Side-chain changes in a nanobody against acyl carrier protein

The target was a bacterial acyl carrier protein.

Target sequence: MSVVRLDRGRITLAVKKVVIAESRLTISPDQVADDEPLNGALLSINSLGFVGMLIQLEDQLDVTLNDDLFVGRSFTTVADLVDVIQNHSEIGG

Starting nanobody (both chains numbered sequentially): QVQLVESVGGLVQPGDSLRLSCAASGPNSDIRVMAWFRQVPGKEREFVSHIFGESFKTYADSVEGRFTISRDSAKRTVYLQMNTLAPEDTAAYYCAAIARRYYRSLGGGPRFSWGQGTLVTVSS

A model of the two together, with the target as the first chain:
């Protein structure tokens, strides 16, 4: 049975909104580059904030993210997180 | 709404191990994150470990390599295996959980449901 693929544009927008909120910023998603570091000069995402973001993304995107997708990985940029969600969104239950 | 009940803690000696468990109950909650925090009297509650799903685990630097978090989703239970305990690990340990409905608070950050806490004492 085929699984509904999430649109990359939708994933990117959701990720940008959530990283802005977790970094406690009041900027527009348009002000966050796809290659923006998740923990750098603009964004500040720690491990607890990261897990909170995953829950928010599940709610906003109406998906269940397979926890195996995140094990043993470092996420450097916004695009890195978008890539993982897009490439593996069809595997989770 | 989600109710969390920790196992009984204990009094142990330095170098000993202890395993804590925490069972979640309540109506129809999809618990995505379970966590352990601890609090030394007179200090703020500090993060120990959390688990997203069953396999994505994170630890505070002070316990990494000594503590292991795990989860049994069928039993709605999280565990904390504490090895090589030291007097600095003496604290009240609290279980925490976040259900699928993520609660936004002003200033960000996840909103936890909390257990009553259980005391672990490592004698000096």
């Amino acid at each position: 049975m085929s699984v509904v693929r999430l649109d990359r544009g939708r994933i990117t927008l959701a990720v940008k909104k959530v990283v802005i909120a977790e970094s406690r910023l009041t900027i527009s998603p348009d002000q966050v580059a796809d290659d923006e570091p998740l923990n750098g000069a603009l964004l500040s995402i720690n491990s607890l904030g990261f897990v909170g973001m995953l829950i928010q993304l599940e709610d906003q995107l109406d998906v269940t993210l397979n926890d195996d997708l995140f094990v043993g990985r470092s996420f450097t940029t916004v695009a890195d997180l978008v890539d993982v969600i897009q490439n593996h969104s069809e595997i989770g239950g | 709404q989600v109710q969390l009940v920790e196992s009984v803690g204990g009094l142990v000696q330095p170098g000993d191990s202890l395993r804590l468990s925490c069972a979640a109950s309540g109506p129809n909650s999809d618990i995505r994150v379970m966590a352990w925090f601890r609090q030394v009297p007179g200090k703020e509650r500090e993060f120990v470990s959390h688990i997203f799903g069953e396999s994505f685990k994170t630890y505070a630097d002070s316990v990494e390599g000594r503590f292991t978090i795990s989860r049994d989703s069928a039993k709605r239970t999280v565990y904390l295996q504490m090895n090589t305990l030291a007097p600095e690990d003496t604290a009240a340990y609290y279980c925490a959980a976040i259900a699928r409905r993520y609660y936004r608070s002003l200033g960000g950050g996840p909103r936890f449901s909390w257990g009553q806490g259980t005391l672990v004492t490592v004698s000096s």

All structures and binding outcomes here were computed, and none was tested by experiment.

The first step was G107A + G109F in the binder's CDR3. G107 had no steady contact, and G109 grazed target E22. Predicted binding held steady, so the starting design remained the parent, the best so far. F109 packed on target R24 without evident benefit, and A107 made no lasting contact.

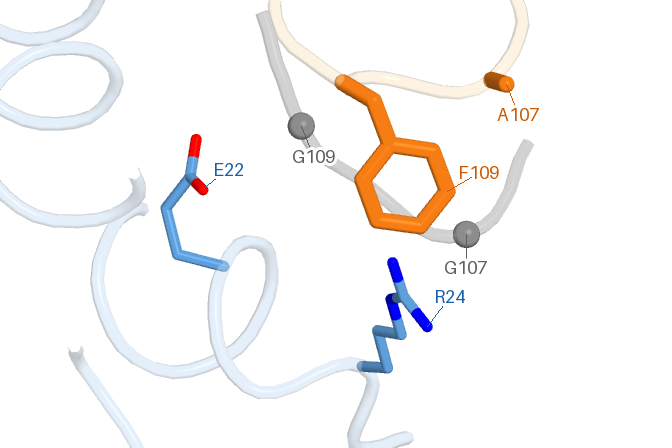
G109F and G107A near target E22 and R24, with old side chains gray, new ones orange and target residues blue. Only one of the repeated predictions is pictured each time, with dashes for its possible hydrogen bonds; the text counts only contacts that most of the models share.

Next came T58→H + I98→L + S105→L. T58 in CDR2 brushed target S47; in CDR3, I98 packed on target I55 and S105 was free. The predicted effect was favorable, and this became the parent. H58 packed against and hydrogen-bonded to target S47, L98 stayed on I55, and L105 had no steady partner. The longer reach of histidine may have helped, though it was not tested alone.

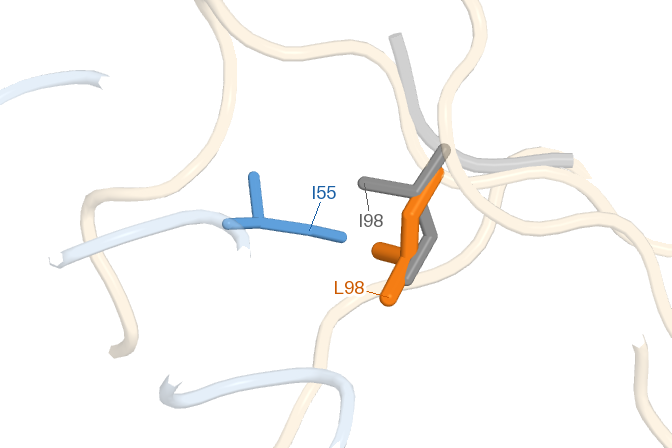
I98L beside target I55.

Step three was F52→Y + F56→L + R101→G. In CDR2, F52 packed on target V51, L54, D67 and F70, and F56 on target F50, V51, L54, F70 and V71. R101 had no steady contact. The variant was predicted to underperform the parent. Y52 gained hydrogen bonds to target E58 and the L65 backbone but lost F70, while L56 kept only F70 and V71. G101 bonded to target D59 through its backbone, and binder R100 switched its salt bridge from target E58 to D62. Thinner hydrophobic packing in this combination may have outweighed the new bonds.

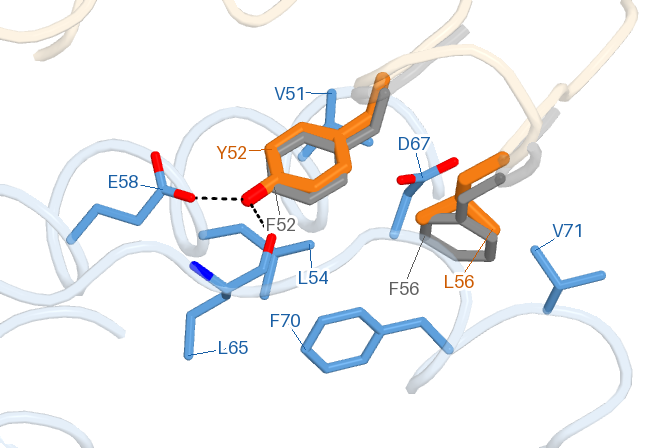
F52Y and F56L with target V51, L54, E58, L65, D67, F70 and V71.

In R32→V + Y103→I + G109→W, the CDR1 arginine had packed on target I55, formed a salt bridge with E58 and bonded to the L65 backbone. Y103 lay on target I55, Q56 and D59, and G109 was free. Predicted affinity diminished. V32 and I103 held only I55, W109 found no partner, and CDR2 lost some packing. Removing the positive charge opposite target E58 was a plausible cost.

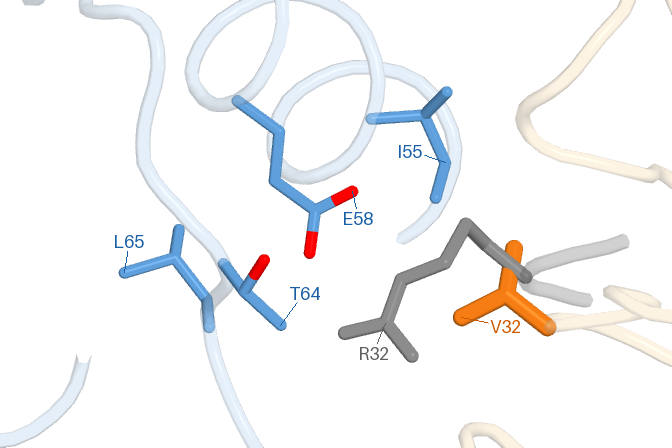
R32V with target I55, E58, T64 and L65.

V33→T + H50→S + L98→G altered residues from all three CDRs. V33 had packed on target V51 and I55, H50 on L48 and V51, and L98 on I55. The outcome was a large predicted loss, and no reliable complex emerged. Smaller or more polar residues probably covered this hydrophobic helix face poorly.

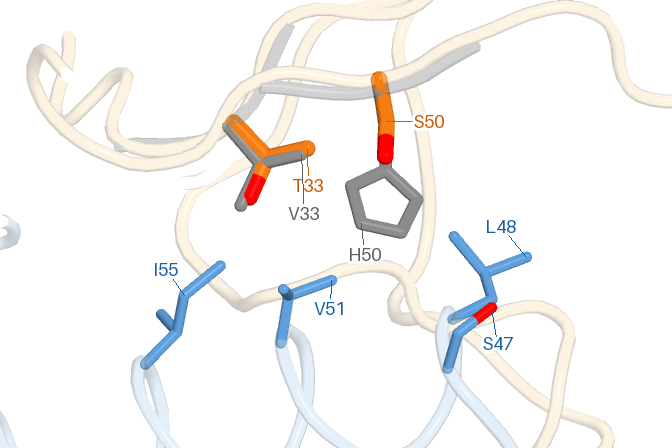
H50S and V33T laid onto the parent's pose, with target S47, L48, V51 and I55.

R32→Q + S55→T + G107→L followed. R32 held target I55, E58 and L65, S55 hydrogen-bonded to target D67 and D68, and G107 skimmed target R24. Predicted binding weakened sharply, leaving no trustworthy pose. Glutamine, like valine, cannot form the salt bridge to E58, although the other substitutions may have contributed.

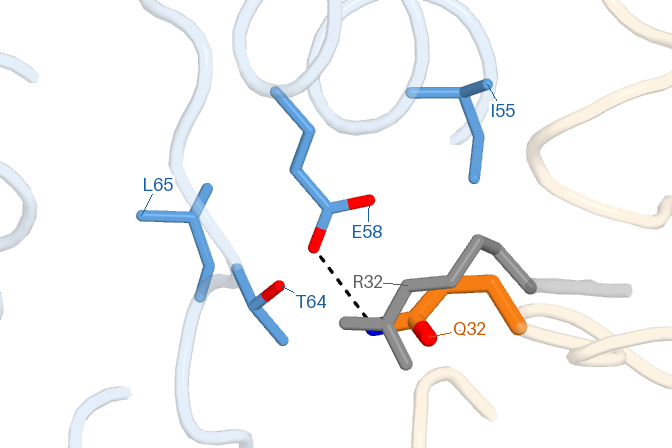
R32Q with target I55, E58, T64 and L65.

Step seven was R32→K + F52→Y + S55→R, replacing the partner of target E58, the ring on target V51, L54, D67 and F70, and the serine bonded to target D67 and D68. The modelled effect was favorable, and all three were carried forward. K32 kept the E58 salt bridge but gave up L65. Y52 retained the ring's packing while its hydroxyl reached E58 and the L65 backbone. R55 packed on both aspartates and formed a salt bridge with D67. Adding polar bonds to an acidic region while preserving packing likely explained the gain.

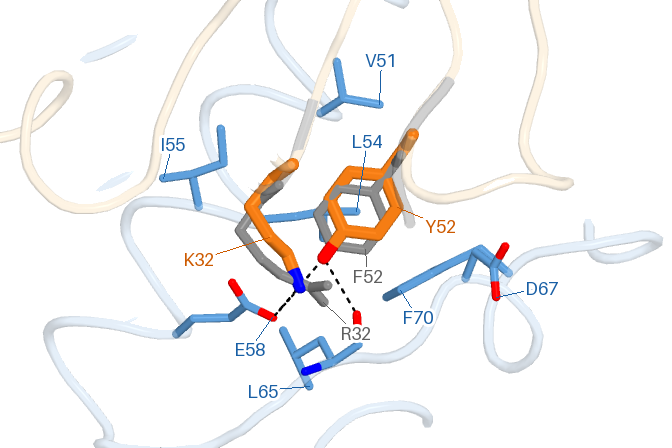
F52Y and R32K with target V51, L54, I55, E58, L65, D67 and F70.

Y52→N + R55→H + Y103→R changed two of those new residues, along with Y103, which lay on target I55 and hydrogen-bonded to Q56. The variant was predicted to fall far behind the parent and could not be placed confidently. Asparagine lacks tyrosine's broad ring, and mostly neutral histidine pairs poorly with aspartate, so either could have mattered.

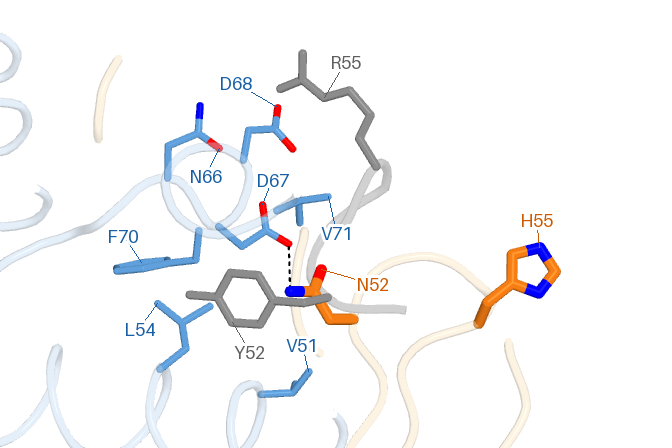
Y52N and R55H with target V51, L54, D67, D68 and F70.

In S29→L + F56→L + K57→I, only F56 had steady contacts, with target F50, V51, F70 and V71. Predicted affinity was retained, and the parent stayed. L56 touched only F70 and V71, binder Y52 lost target F70, and the other new residues stayed clear. Leucine apparently covered enough of the patch in this background.

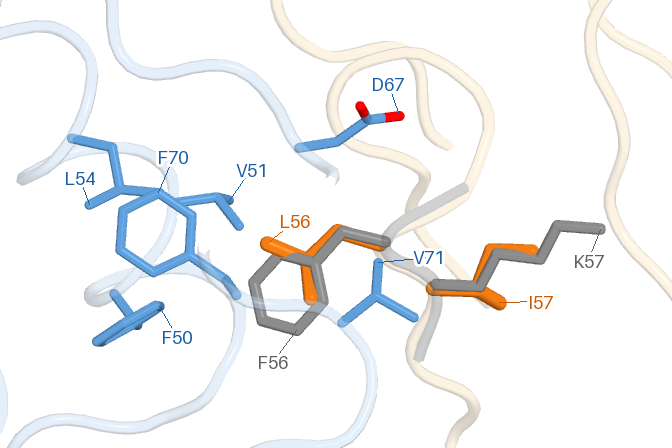
F56L and K57I with target F50, V51, L54, D67, F70 and V71.

F56→L + R101→G + G107→P paired the same ring replacement with changes at R101, which grazed target D59, and the unengaged G107. Predicted engagement was essentially unchanged, and the parent was kept. L56 again held F70 and V71. P107 brushed target A21 and R24, and binder G108 bonded to the A21 backbone, with no net benefit.

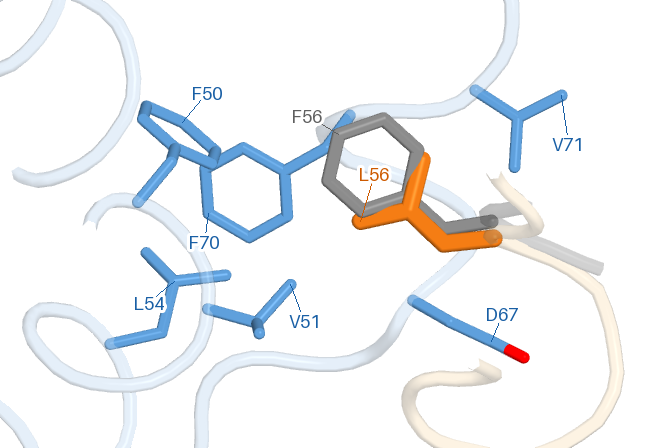
F56L with target F50, V51, L54, D67, F70 and V71.

Step eleven was V33→A + R100→L + R104→N. V33 packed on target V51 and I55, R100 packed on target E58 and bonded to its backbone, and R104 was free. Predicted binding weakened. A33 scarcely reached its partners, L100 lay on I55 and D59 without a hydrogen bond, and N104 stayed clear. Looser packing and the loss of a positive charge near acidic residues were both likely costs.

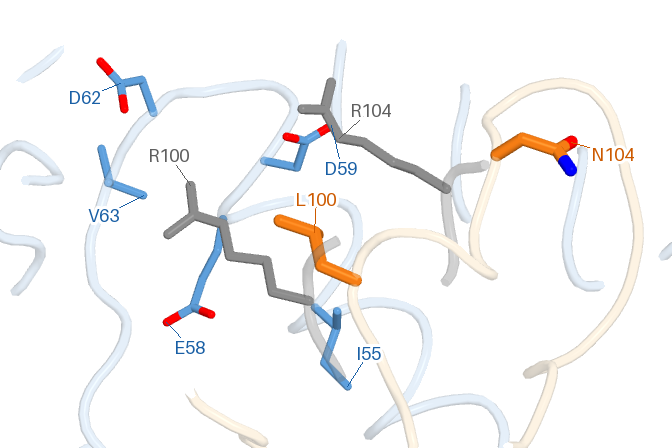
R100L and R104N with target I55, E58, D59, D62 and V63.

R101→G + G107→P was then tried with F56 intact, changing only the arginine near target D59 and a free glycine. The predicted effect was neutral, so the parent stood. G101 made a backbone hydrogen bond to D59, and P107 skimmed target A21 and R24. Since step ten differed only by F56→L, leucine seemed to cost little there.

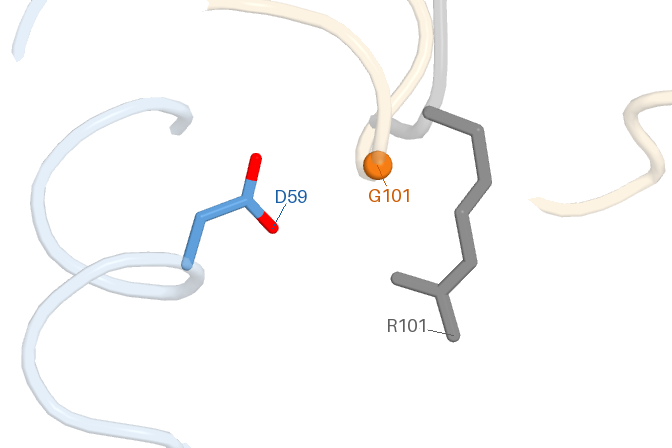
R101G beside target D59.

V33→T + F56→I + R100→M replaced the valine on target V51 and I55, the ring on the target's F50 and F70 patch, and the arginine on target E58. The variant was predicted to trail the parent badly, with no dependable pose. Isoleucine branches next to the backbone and may fit less well than leucine, but added polarity at 33 and lost charge at 100 were also suspects.

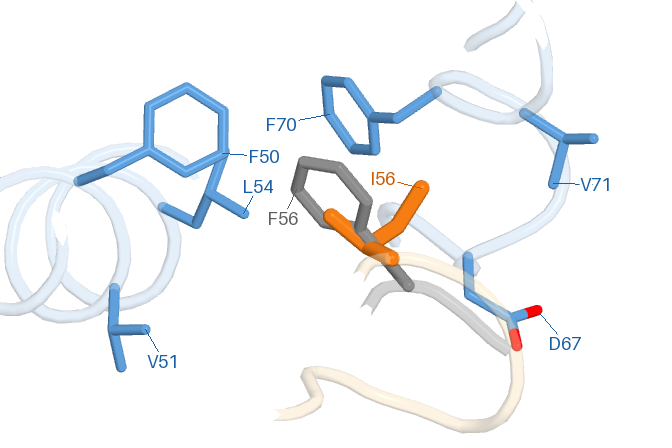
F56I with target F50, V51, L54, D67, F70 and V71.

Y52→N + F56→M + R100→Y removed both CDR2 rings from the surface around target V51 and F70, and the arginine from target E58. Predicted affinity dropped steeply, and no convincing complex formed. Both variants containing N52 fared this way, consistent with a need for the ring, though neither isolated it.

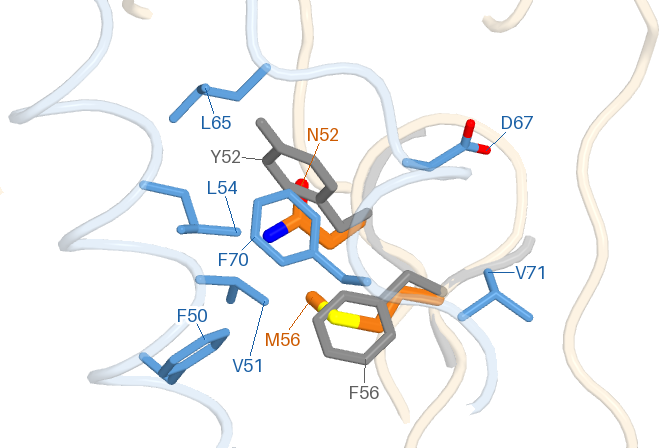
Y52N and F56M laid onto the parent's pose, with target F50, V51, L54, L65, D67 and F70.

In H50→T + F56→V + Y103→L, H50 had bonded to target S47 and packed on L48 and V51. F56 covered its hydrophobic patch, and Y103 lay on target I55 and Q56. The result was a large predicted loss. T50 kept only V51, V56 touched only target D67, L103 disengaged, and binder H58 lost its bond to S47. The smaller side chains probably could not reach their former partners.

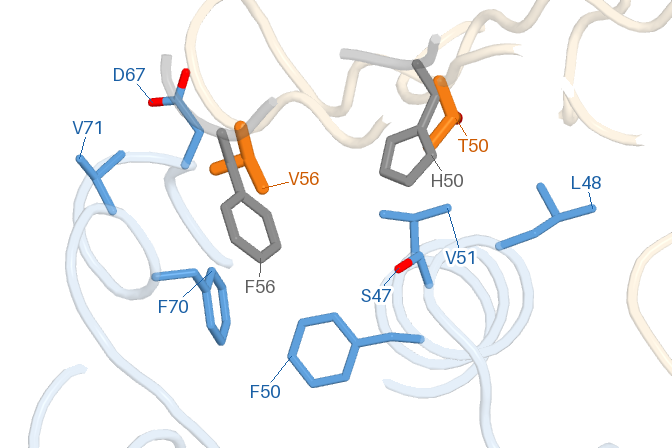
F56V and H50T with target S47, L48, F50, V51, D67, F70 and V71.

L106→T + G107→P changed two CDR3 residues without steady contacts. Predicted binding held level, and the parent was unchanged. Both new residues grazed target A21, and P107 also R24, apparently too lightly to matter.

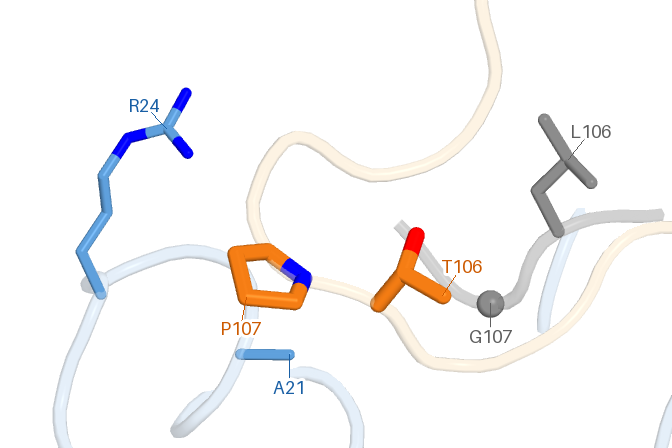
G107P and L106T near target A21 and R24, with the parent laid onto the new pose.

Y102→R + G107→P likewise changed two unengaged CDR3 residues. The predicted effect was favorable, making this the parent. R102 only grazed target D59 and P107 only A21 and R24, but the backbones of binder G108 and G109 bonded to target A21 and E22. Every earlier variant with P107 had been neutral, which suggested that R102 mattered, perhaps through attraction to the acidic surface or by settling the loop together with proline.

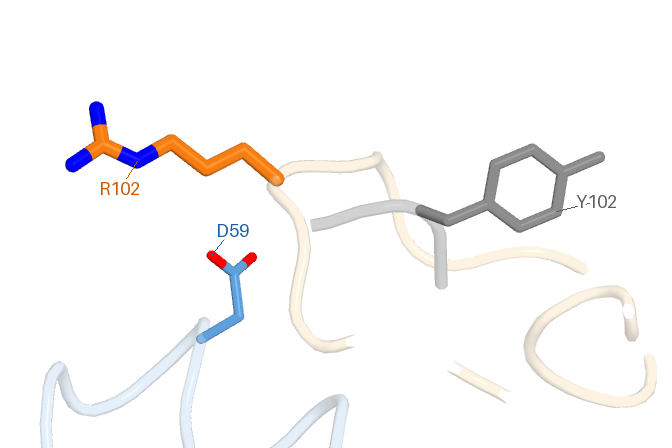
Y102R near target D59, with the previous parent laid onto the new pose.

In F56→V + L105→H, F56 had covered target F50, V51, F70 and V71, while L105 by now packed on target K17, Q56 and Q60. The variant was predicted to bind far less well than the parent. V56 again touched only target D67, and H105 disengaged. Binder Y52 lost its bond to target E58, and the backbone bonds to A21 and E22 vanished. Losing packing in two loops probably loosened the wider interface.

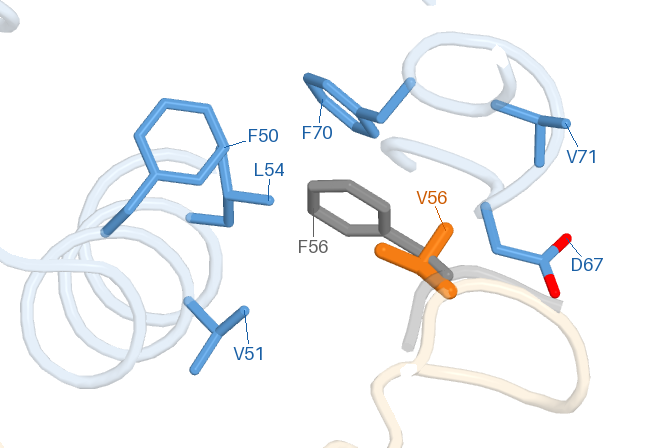
F56V with target F50, V51, L54, D67, F70 and V71.

F56→G + R102→F + R104→D removed the same ring, plus arginines that brushed target D59 and Q56. Predicted affinity fell greatly, with no credible pose. Glycine offers the hydrophobic patch no side chain, and a more negative CDR3 probably suited the acidic target poorly.

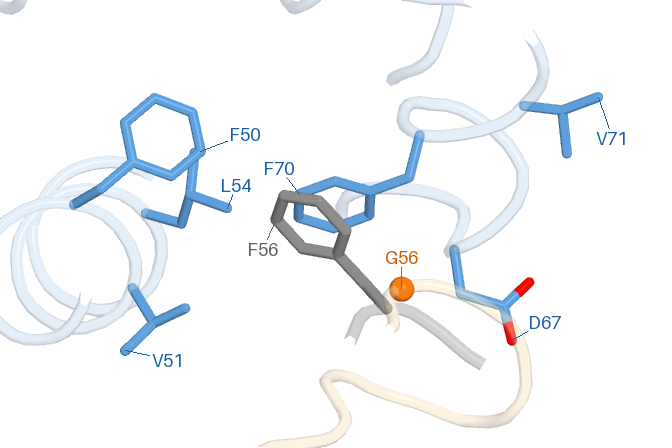
F56G with target F50, V51, L54, D67, F70 and V71.

The best design came from step seventeen and carried R32→K + F52→Y + S55→R + T58→H + I98→L + Y102→R + S105→L + G107→P. It was predicted to bind far better than the start, with moderate confidence in the modelled interface.

Final sequence: QVQLVESVGGLVQPGDSLRLSCAASGPNSDIKVMAWFRQVPGKEREFVSHIYGERFKHYADSVEGRFTISRDSAKRTVYLQMNTLAPEDTAAYYCAALARRRYRLLPGGPRFSWGQGTLVTVSS

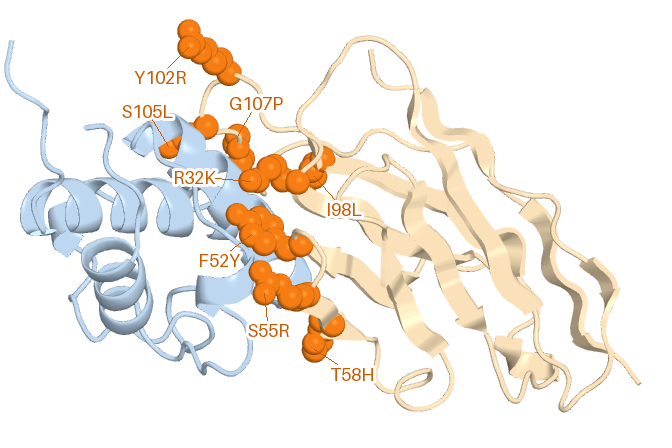
The final complex, with the target pale blue, the binder pale orange and side chains that differ from the start as orange spheres.

The predictions favored a hydrophobic center bordered by positive charge and hydrogen bonds, although most substitutions were judged only in combination. Binder V33, H50 and L98 covered target L48, V51 and I55, and H50 and H58 bonded to target S47. Binder position 52 suited an aromatic ring, with tyrosine also reaching target E58 and L65. Position 56 suited phenylalanine against target F50, F70 and V71, and tolerated leucine in the later background.

Around that center, the models favored basic residues at binder positions 32, 55 and 100, facing target E58, D62 and D67, and probably at 102. L105 and the nearby CDR3 backbone extended the interface to target K17, A21 and E22. The changes to avoid, by these predictions, were smaller or more polar residues at binder positions 33, 50 and 52, glycine or β-branched residues at 56, and loss of the positive charge at 32 or 100.